# Substitutions in an antibody against an acyl carrier protein

The target is an acyl carrier protein from Nonomuraea: MRDADPADVDRHVTDIWNTVLAVGPGEADATFGELGGTALAALRMAAQIEDRLGVAIAPVTLLHDGTLGALLGRVRAEHAGRCGP

The starting antibody Fv, with heavy (HC) and light (LC) chains each numbered sequentially: VH: EVQLQQSGAELVRAGSSVKMSCKASGYTFTDYNINWVKQRPGQGLEWIGYINPGKGRIKYNEKFKGKTTLTVDKSSSTAYMQLRSLTSEDSAVYFCARDGYVGTLAYIAYWGQGTTLTVSS VL: DIQMTQTTSSLSASLGDRVTISCRASQDVSFFLNWYQQKPDGTVKLLIYYADKLYSGVPSRFSGSGSGTDYSLTISNLEQEDIATYFCQQRYEPPITFGGGTKLEIK

Modelled complex:
């Protein structure tokens, strides 16, 4: 049984992104800022990521107008580090 | 039934510009991104960018940003791509293609027939 | 940019065969991977989205699989109409990128 399956990390982060930012049709490639992301949205996303995955993401990093892909990469790196040496 | 009808083949001189069209029908034009994709003979597919006619959002592949301009005319449900400063490297077939979605998953669901551009010296 | 590699550029098979076409991404694309068919006349159609979801109207002999950086398209019970070039495409992050294509011929 894989406890740290990368696919599970991605599914949770993607669900959080889509839900918090209310991602709709035609917005699959939009950035946090293009989706109307606010400081409150960043706080909610960071809290949900920590709750589901045990990964701390500073909310200010989300405000730098990143994509879902950039967020996935950051969460994966932090999740792997949490299981580290 | 979703259809994307592209303008006819173009033969143009190097150094000039060309504007090709993609007329959409069978769906609400403002709800979906229109992609543009380049295919040189014997080569693969290169994504140029897309435009959302309703929200006005445009995303370009950085490789094409100085080469191309994407526009739409909502009243005629037509997307346009202009290529400038043409060279032989621009000779290709160009597709317009509409996104499709299932939830937040995106794919390029409907493809036009392609427009062949030949650039002569 | 994420590079998509299809190392097999052409492939020959017999009617009724099962063939598998491979696609490798330069980084993990997390199932945001689509497959397209381009017929010899140039027409392009979507086959598979999100790595393994069959698009509406596509015959069930097409299937997708894979994860991370490695993905595959499988065509079972090969038919004459399957003569085409097959492209993978990532939709994980812009720019949208395609594999170089695998041309399937029936022998």
């Amino acid at each position: 049984m894989r406890d740290a399956d990368p696919a599970d990390v991605d599914r949770h982060v993607t669900d959080i992104w889509n839900t918090v930012l209310a991602v709709g049709p035609g917005e699959a490639d939009a950035t946090f800022g293009e989706l109307g992301g606010t400081a409150l949205a960043a706080l909610r996303m960071a809290a949900q990521i920590e709750d589901r995955l045990g990964v701390a993401i500073a909310p200010v990093t989300l405000l730098h107008d990143g994509t879902l892909g950039a967020l996935l990469g950051r969460v994966r790196a932090e999740h792997a580090g949490r299981c580290g040496p | 039934e979703v259809q994307l009808q592209q303008s006819g083949a173009e033969l143009v001189r190097a150094g000039s510009s060309v504007k090709m069209s993609c007329k959409a029908s069978g769906y609400t034009f403002t709800d979906y991104n229109i992609n543009w994709v380049k295919q040189r003979p014997g080569q693969g597919l290169e994504w140029i960018g897309y435009i959302n006619p309703g929200k006005g959002r445009i995303k370009y592949n950085e490789k094409f940003k100085g080469k191309t301009t994407l526009t739409v005319d909502k009243s005629s449900s037509t997307a346009y791509m202009q290529l400038r400063s043409l060279t032989s490297e621009d000779s290709a077939v160009y597709f317009c293609a509409r996104d499709g979605y299932v939830g937040t998953l995106a794919y390029i669901a409907y493809w036009g027939q392609g427009t062949t551009l030949t650039v002569s010296s | 940019d994420i590079q998509m590699t299809q190392t097999t550029s052409s492939l020959s098979a017999s009617l009724g065969d099962r063939v598998t076409i491979s696609c490798r991404a330069s980084q993990d694309v997390s199932f945001f991977l689509n497959w397209y068919q381009q017929k010899p006349d140039g027409t392009v159609k979507l086959l598979i989205y999100y790595a393994d979801k069959l698009y509406s109207g596509v015959p069930s002999r097409f299937s997708g699989s894979g994860s991370g950086t490695d993905y595959s398209l499988t065509i079972s019970n090969l038919e004459q109409e399957d003569i085409a070039t097959y492209f993978c495409q990532q939709r994980y992050e812009p720019p949208i990128t395609f594999g170089g294509g695998t041309k399937l011929e029936i022998k």

All structures and binding effects here are computed rather than measured.

## HC position 57 and the first LC loop

Problem. If R to F at HC position 57 and S to A at LC position 30 go into the binder, is the predicted complex more or less stable?

Solution. Less stable. In the starting design, HC R57 forms salt bridges with target E27 and E34 and hydrogen-bonds to the E34 backbone, while LC S30 only grazes target D10 and R76. The mutant has no reliable pose. Phenylalanine can make none of arginine's bonds, a plausible cause, though the two substitutions are not separated.

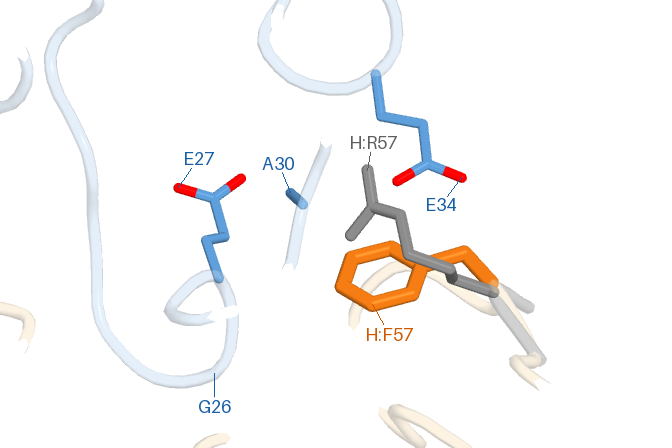
R to F at HC position 57 near target E27 and E34, with the old side chain gray, the new one orange and target residues blue. Each close-up shows one of several predicted models, with close polar atoms joined by dashes; the text goes by what most predictions agree on, which may be fewer bonds.

Problem. Predicted gain, loss or no change from F to E at LC position 32?

Solution. Loss. LC F32 rests against target L72, and with glutamate the complex cannot be modelled confidently. A charge is probably a poor partner for that greasy leucine.

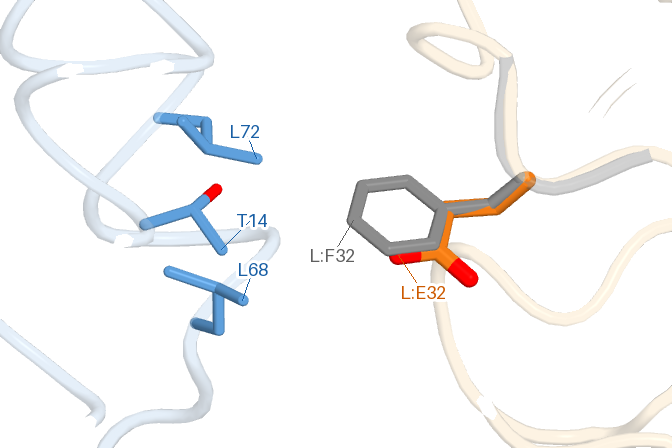
F to E at LC position 32, overlaid on the earlier pose, with target T14, L68 and L72.

## The third HC loop and its neighbours

Problem. Do G to L at HC position 103 and S to G at LC position 30 leave predicted binding intact?

Solution. Yes, and they improve it, so this mutant becomes the incumbent, the best design so far. HC L103 brushes target T14, where glycine had no steady contact. LC G30 still skims target R76 but no longer D10. Such faint contacts do not explain the gain or show which substitution earns it.

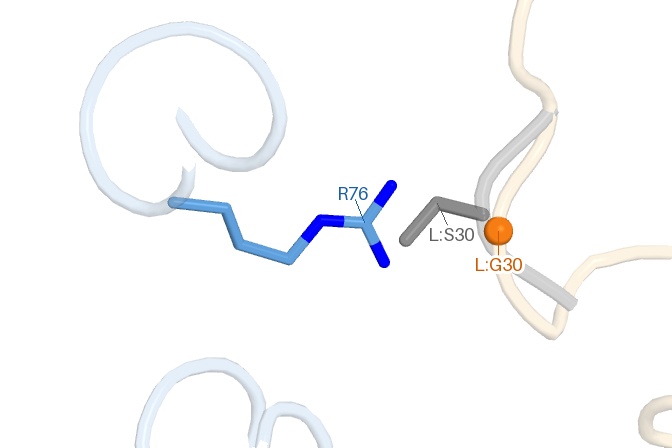
S to G at LC position 30 beside target R76, with the old binder overlaid on the new pose.

Problem. Is the modelled interaction likely to be reinforced by R to Y at HC position 57 and L to F at HC position 103?

Solution. No, it is likely badly undermined. The incumbent's HC R57 pairs with target E27 and lies against A30 and E34, while HC L103 has only its light touch on target T14. The mutant finds no dependable pose. Losing arginine is again a suspect, but the bulkier phenylalanine may contribute.

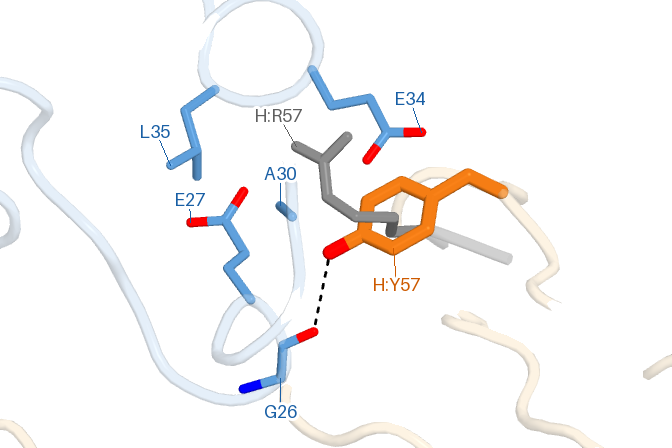
R to Y at HC position 57, with target E27, A30 and E34.

Problem. Could you tell me whether predicted affinity improves with Y to R at HC position 101, G to S at LC position 30 and Y to D at LC position 50?

Solution. No, it drops sharply, and the binding arrangement becomes uncertain. In the incumbent, HC Y101 covers target P25, G26 and A28, LC G30 skims target R76, and LC Y50 grazes target D10. Arginine may suit that uncharged loop patch poorly, and aspartate may repel target D10, but neither is tested alone.

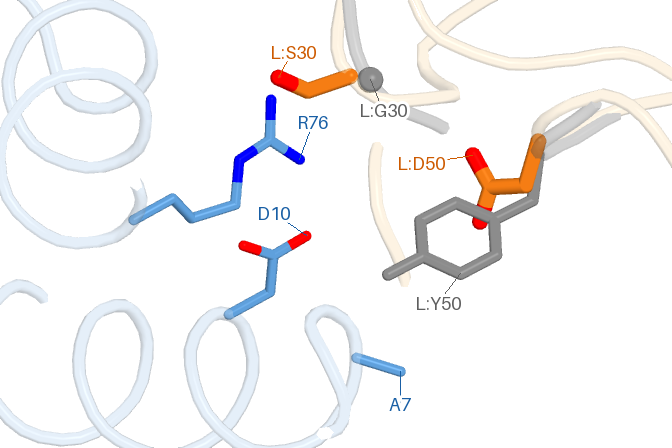
G to S at LC position 30 and Y to D at LC position 50, overlaid on the earlier pose, with target A7, D10 and R76.

Problem. Are N to T at HC position 33 and Y to Q at HC position 101 predicted gain-of-affinity substitutions?

Solution. No, affinity is about unchanged, and the incumbent stays. HC T33 keeps asparagine's hydrogen bond to the target G26 backbone. HC Q101 only brushes target G26 and A28 and leaves P25, so the tyrosine ring appears dispensable in this combination.

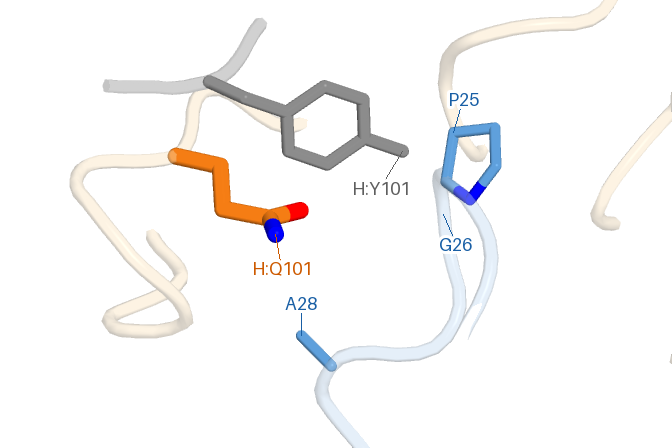
Y to Q at HC position 101, with target P25, G26 and A28.

Problem. With K to H at HC position 55, G to Y at LC position 30 and Y to V at LC position 92, is the predicted complex more or less stable?

Solution. Much less stable, with no trustworthy pose. The incumbent's HC K55 leans on target E27, and LC Y92 lies on target G69, hydrogen-bonding to the G69 and G73 backbones. Valine may be too short to cover this surface, or tyrosine too large to replace LC G30. The effects cannot be untangled.

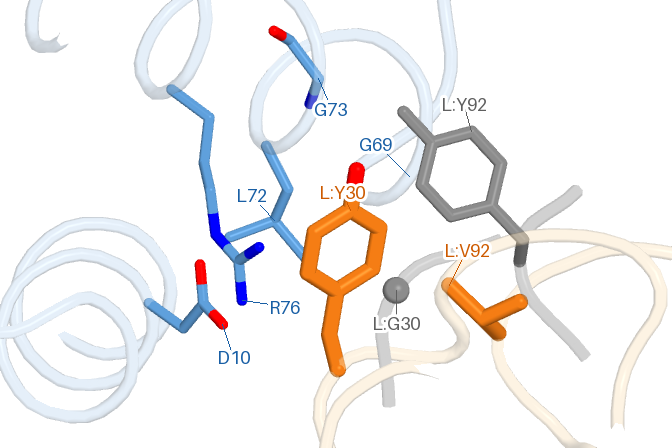
Y to V at LC position 92 and G to Y at LC position 30, with target D10, G69, L72 and R76.

Problem. Predicted gain, loss or no change from D to Y at HC position 31?

Solution. No real change, so it is not kept. Aspartate just reaches target G26, whereas tyrosine settles against target P25. Aromatic rings often pair well with proline, but this added contact brings no evident benefit.

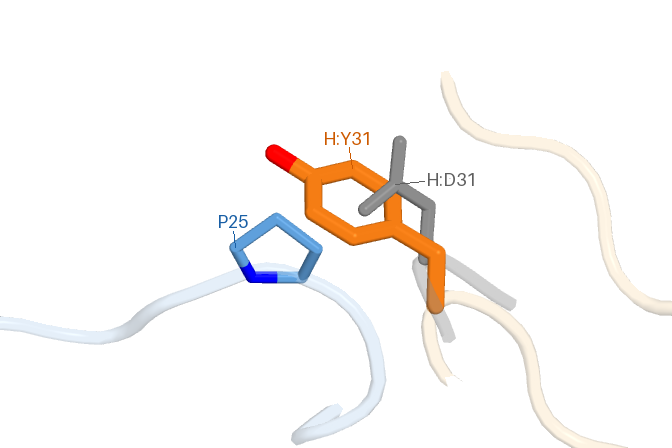
D to Y at HC position 31 beside target P25.

Problem. Does L to P at HC position 105 leave predicted binding intact?

Solution. Yes, and it improves it greatly, giving a new incumbent. Leucine has no steady target contact, and proline merely grazes target T14. The larger changes are nearby: HC L103 now nestles against target N18, V23 and G24, and HC D99 no longer sits close to the like-charged target D29. Proline restricts the backbone, so it probably holds the loop in a shape that fits better.

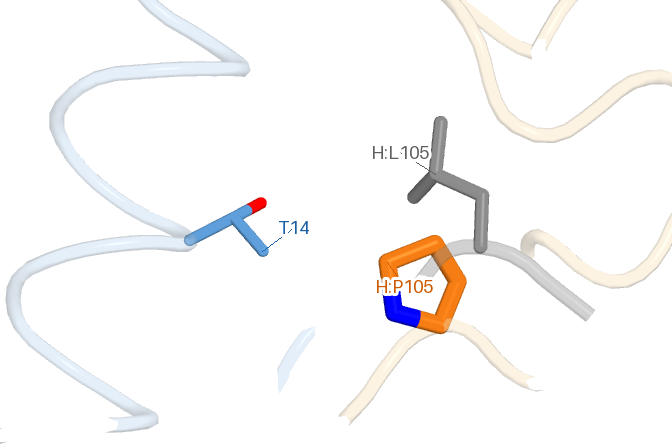
L to P at HC position 105 beside target T14.

## The target's helices and acidic patch

Problem. Is the modelled interaction likely to be reinforced by Y to F at LC position 92?

Solution. No, it is likely left as is, and so is the incumbent. Phenylalanine keeps the packing on target G69, L72 and R76 but loses hydrogen bonds to R76 and the G69 backbone. LC P94 also leaves target D29. The ring seems to matter more than its hydroxyl.

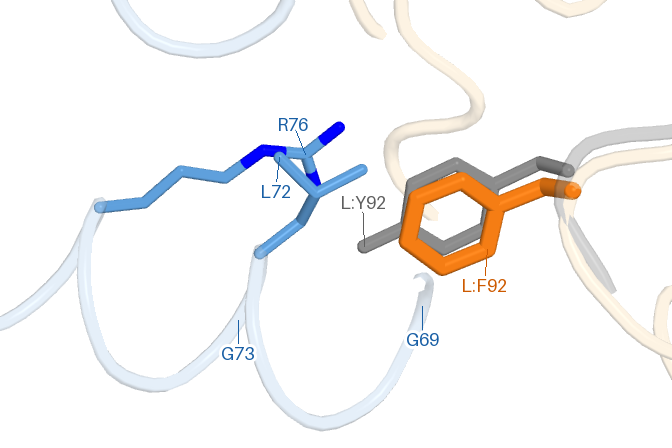
Y to F at LC position 92, with target G69, L72, G73 and R76.

Problem. Could you tell me whether R to Y at HC position 57, by itself, improves predicted affinity?

Solution. No, affinity drops steeply, and no convincing pose remains. Here HC R57 meets target E34 through a salt bridge, packing and a backbone hydrogen bond. This mutant isolates the position: a neutral ring apparently cannot replace a long, positive hydrogen-bond donor beside the acidic patch.

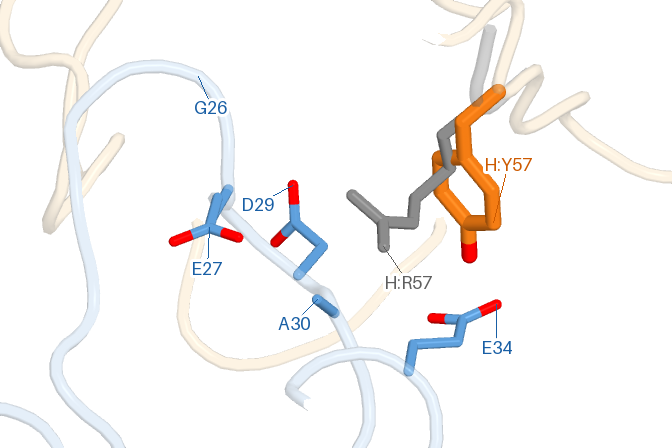
R to Y at HC position 57, overlaid on the earlier pose, with target E27, D29 and E34.

Problem. Are Y to H at HC position 101, F to Y at LC position 31 and Y to N at LC position 50 predicted gain-of-affinity substitutions?

Solution. No, together they greatly reduce affinity. HC H101 loses target P25, and LC N50 loses a faint touch on target R11. LC F31 lies across target D10, R11 and T14, whereas its replacement only skims target P6. HC K55 also parts from target E27. Such scattered losses suggest a shifted binder, with no single culprit identified.

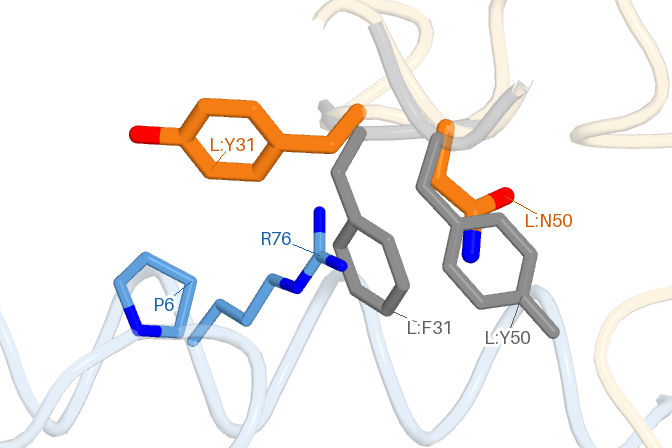
F to Y at LC position 31 and Y to N at LC position 50, with target P6 and R76 and the old binder overlaid on the new pose.

Problem. With Y to W at HC position 32 and Y to R at LC position 92, is the predicted complex more or less stable?

Solution. Less stable. HC W32 gives up slight contacts with target P25 and G26. LC R92 holds target G69 but loses L72 and R76, whose positive charge may repel it. HC V102 gains target P25, but HC N52, Y101 and L103 each lose a contact with the same loop. Either substitution could be responsible.

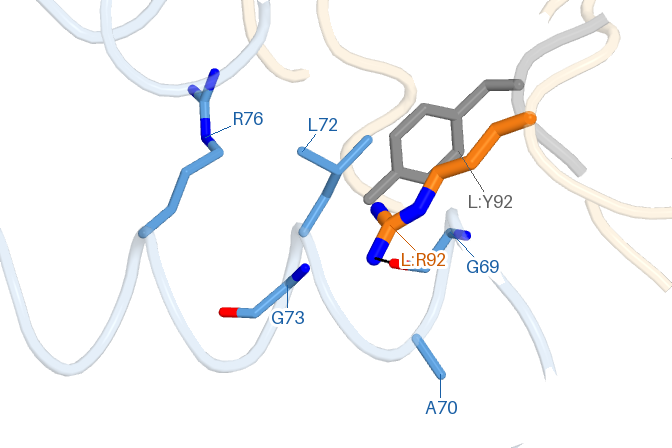
Y to R at LC position 92, with target G69, L72 and R76.

Problem. Predicted gain, loss or no change from D to L at LC position 28 and Y to R at LC position 50?

Solution. Loss. LC D28 forms a salt bridge and a backbone hydrogen bond with target R76, while leucine retains only packing. Removing a negative charge near target D10 seemingly fails to compensate. LC R50 still just grazes target R11, but now adds a like charge there and may share the blame.

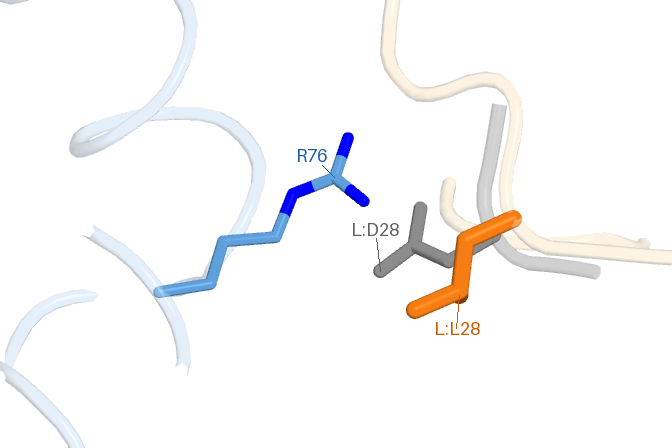
D to L at LC position 28 beside target R76.

Problem. Do V to F at HC position 102, D to T at LC position 28 and G to S at LC position 30 leave predicted binding intact?

Solution. No, they severely impair it. HC F102 gains packing on target G24 and P25, and LC S30 hydrogen-bonds to target D10. However, LC T28 loses the salt bridge to target R76, and HC N52, Y101 and L103 lose contacts with target G26, P25 and G24, respectively. The new ring may displace its neighbours, though its effect is not isolated.

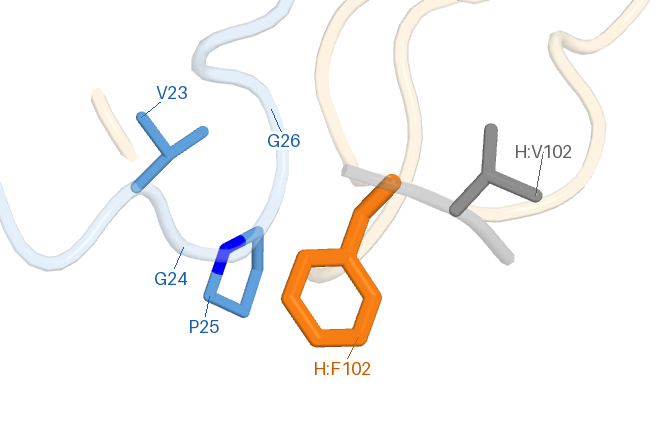
V to F at HC position 102, with target V23, G24, P25 and G26.

## LC rings and their neighbours

Problem. Is the modelled interaction likely to be reinforced by F to T at LC position 32 and R to Y at LC position 91?

Solution. No, it is likely heavily undermined, and the mutant has no reliable pose. LC F32 covers target L68 and L72, and LC R91 forms a salt bridge with target D29. Threonine offers less nonpolar surface and tyrosine no positive charge, so both changes could hurt.

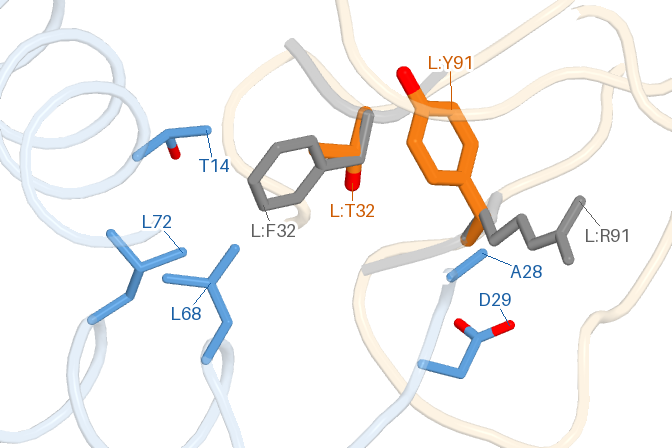
F to T at LC position 32 and R to Y at LC position 91, overlaid on the earlier pose, with target D29, L68 and L72.

Problem. Could you tell me whether predicted affinity improves with A to S at HC position 106, F to Y at LC position 31 and Y to F at LC position 92?

Solution. Yes, it improves, and this mutant becomes the incumbent. HC S106 brushes target A28, as alanine does. LC Y31 keeps target D10 and R11 but not T14, and LC F92 keeps its packing without the hydrogen bonds. HC R57 gains target A30, and HC L103 trades target V23 for P25. The contacts offer no clear explanation. Since LC F92 alone is neutral, the benefit presumably involves the other substitutions or the combination.

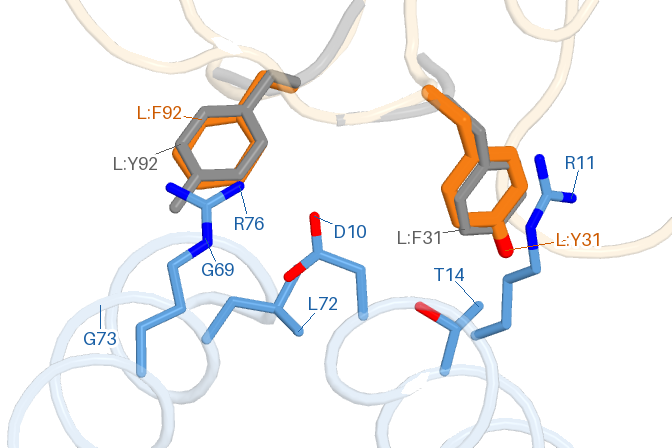
Y to F at LC position 92 and F to Y at LC position 31, with target D10, R11, G69, L72 and R76.

Problem. Are F to G at LC position 32 and F to M at LC position 92 predicted gain-of-affinity substitutions?

Solution. No, they reduce affinity greatly. LC G32 abandons target L68 and L72, and LC M92 keeps target G69 and L72 but loses R76. HC T104 picks up target L68 and LC Y31 bonds to target T14, while HC R57 loses its hydrogen bond to the target E34 backbone. Removing both rings probably leaves the leucine patch poorly covered.

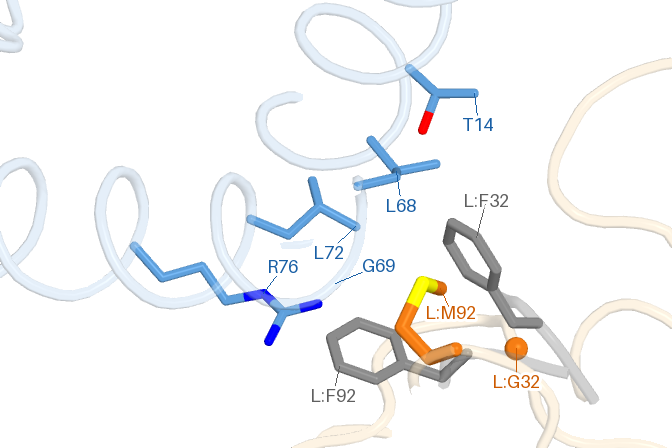
F to M at LC position 92 and F to G at LC position 32, with target L68, G69, L72 and R76.

## What this target wants

The best design carries HC L103, P105 and S106 with LC G30, Y31 and F92. It is predicted to bind far better than the start, with a confidently modelled interface.

Its sequence: VH: EVQLQQSGAELVRAGSSVKMSCKASGYTFTDYNINWVKQRPGQGLEWIGYINPGKGRIKYNEKFKGKTTLTVDKSSSTAYMQLRSLTSEDSAVYFCARDGYVLTPSYIAYWGQGTTLTVSS VL: DIQMTQTTSSLSASLGDRVTISCRASQDVGYFLNWYQQKPDGTVKLLIYYADKLYSGVPSRFSGSGSGTDYSLTISNLEQEDIATYFCQQRFEPPITFGGGTKLEIK

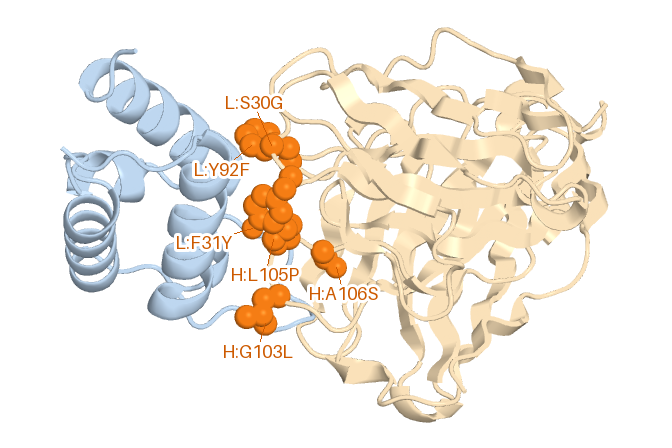
The whole final complex, with the target pale blue, the binder pale orange and side chains that differ from the start as orange spheres.

The predictions favor positive side chains facing the target's acidic patch. Arginine at HC position 57, against target E34, has the clearest support. In the final model HC K59 pairs with target E34, and LC R91 with target D29. Across the interface, aspartate at LC position 28 complements target R76, although its replacements are only tested in combination.

They also favor rings over the target's helices: phenylalanine at LC position 32 on target L68 and L72, and phenylalanine or tyrosine at LC position 92 on target G69, L72 and R76. In the third HC loop, proline at position 105 gives the largest predicted gain, apparently by seating HC L103 against target N18 and the loop around G24.

They disfavor aromatic replacements for HC R57, charged or small residues at LC position 32, and combinations that remove the ring at LC position 92 or the acid at LC position 28. Extra contact with target P25 is not enough by itself to improve predicted binding.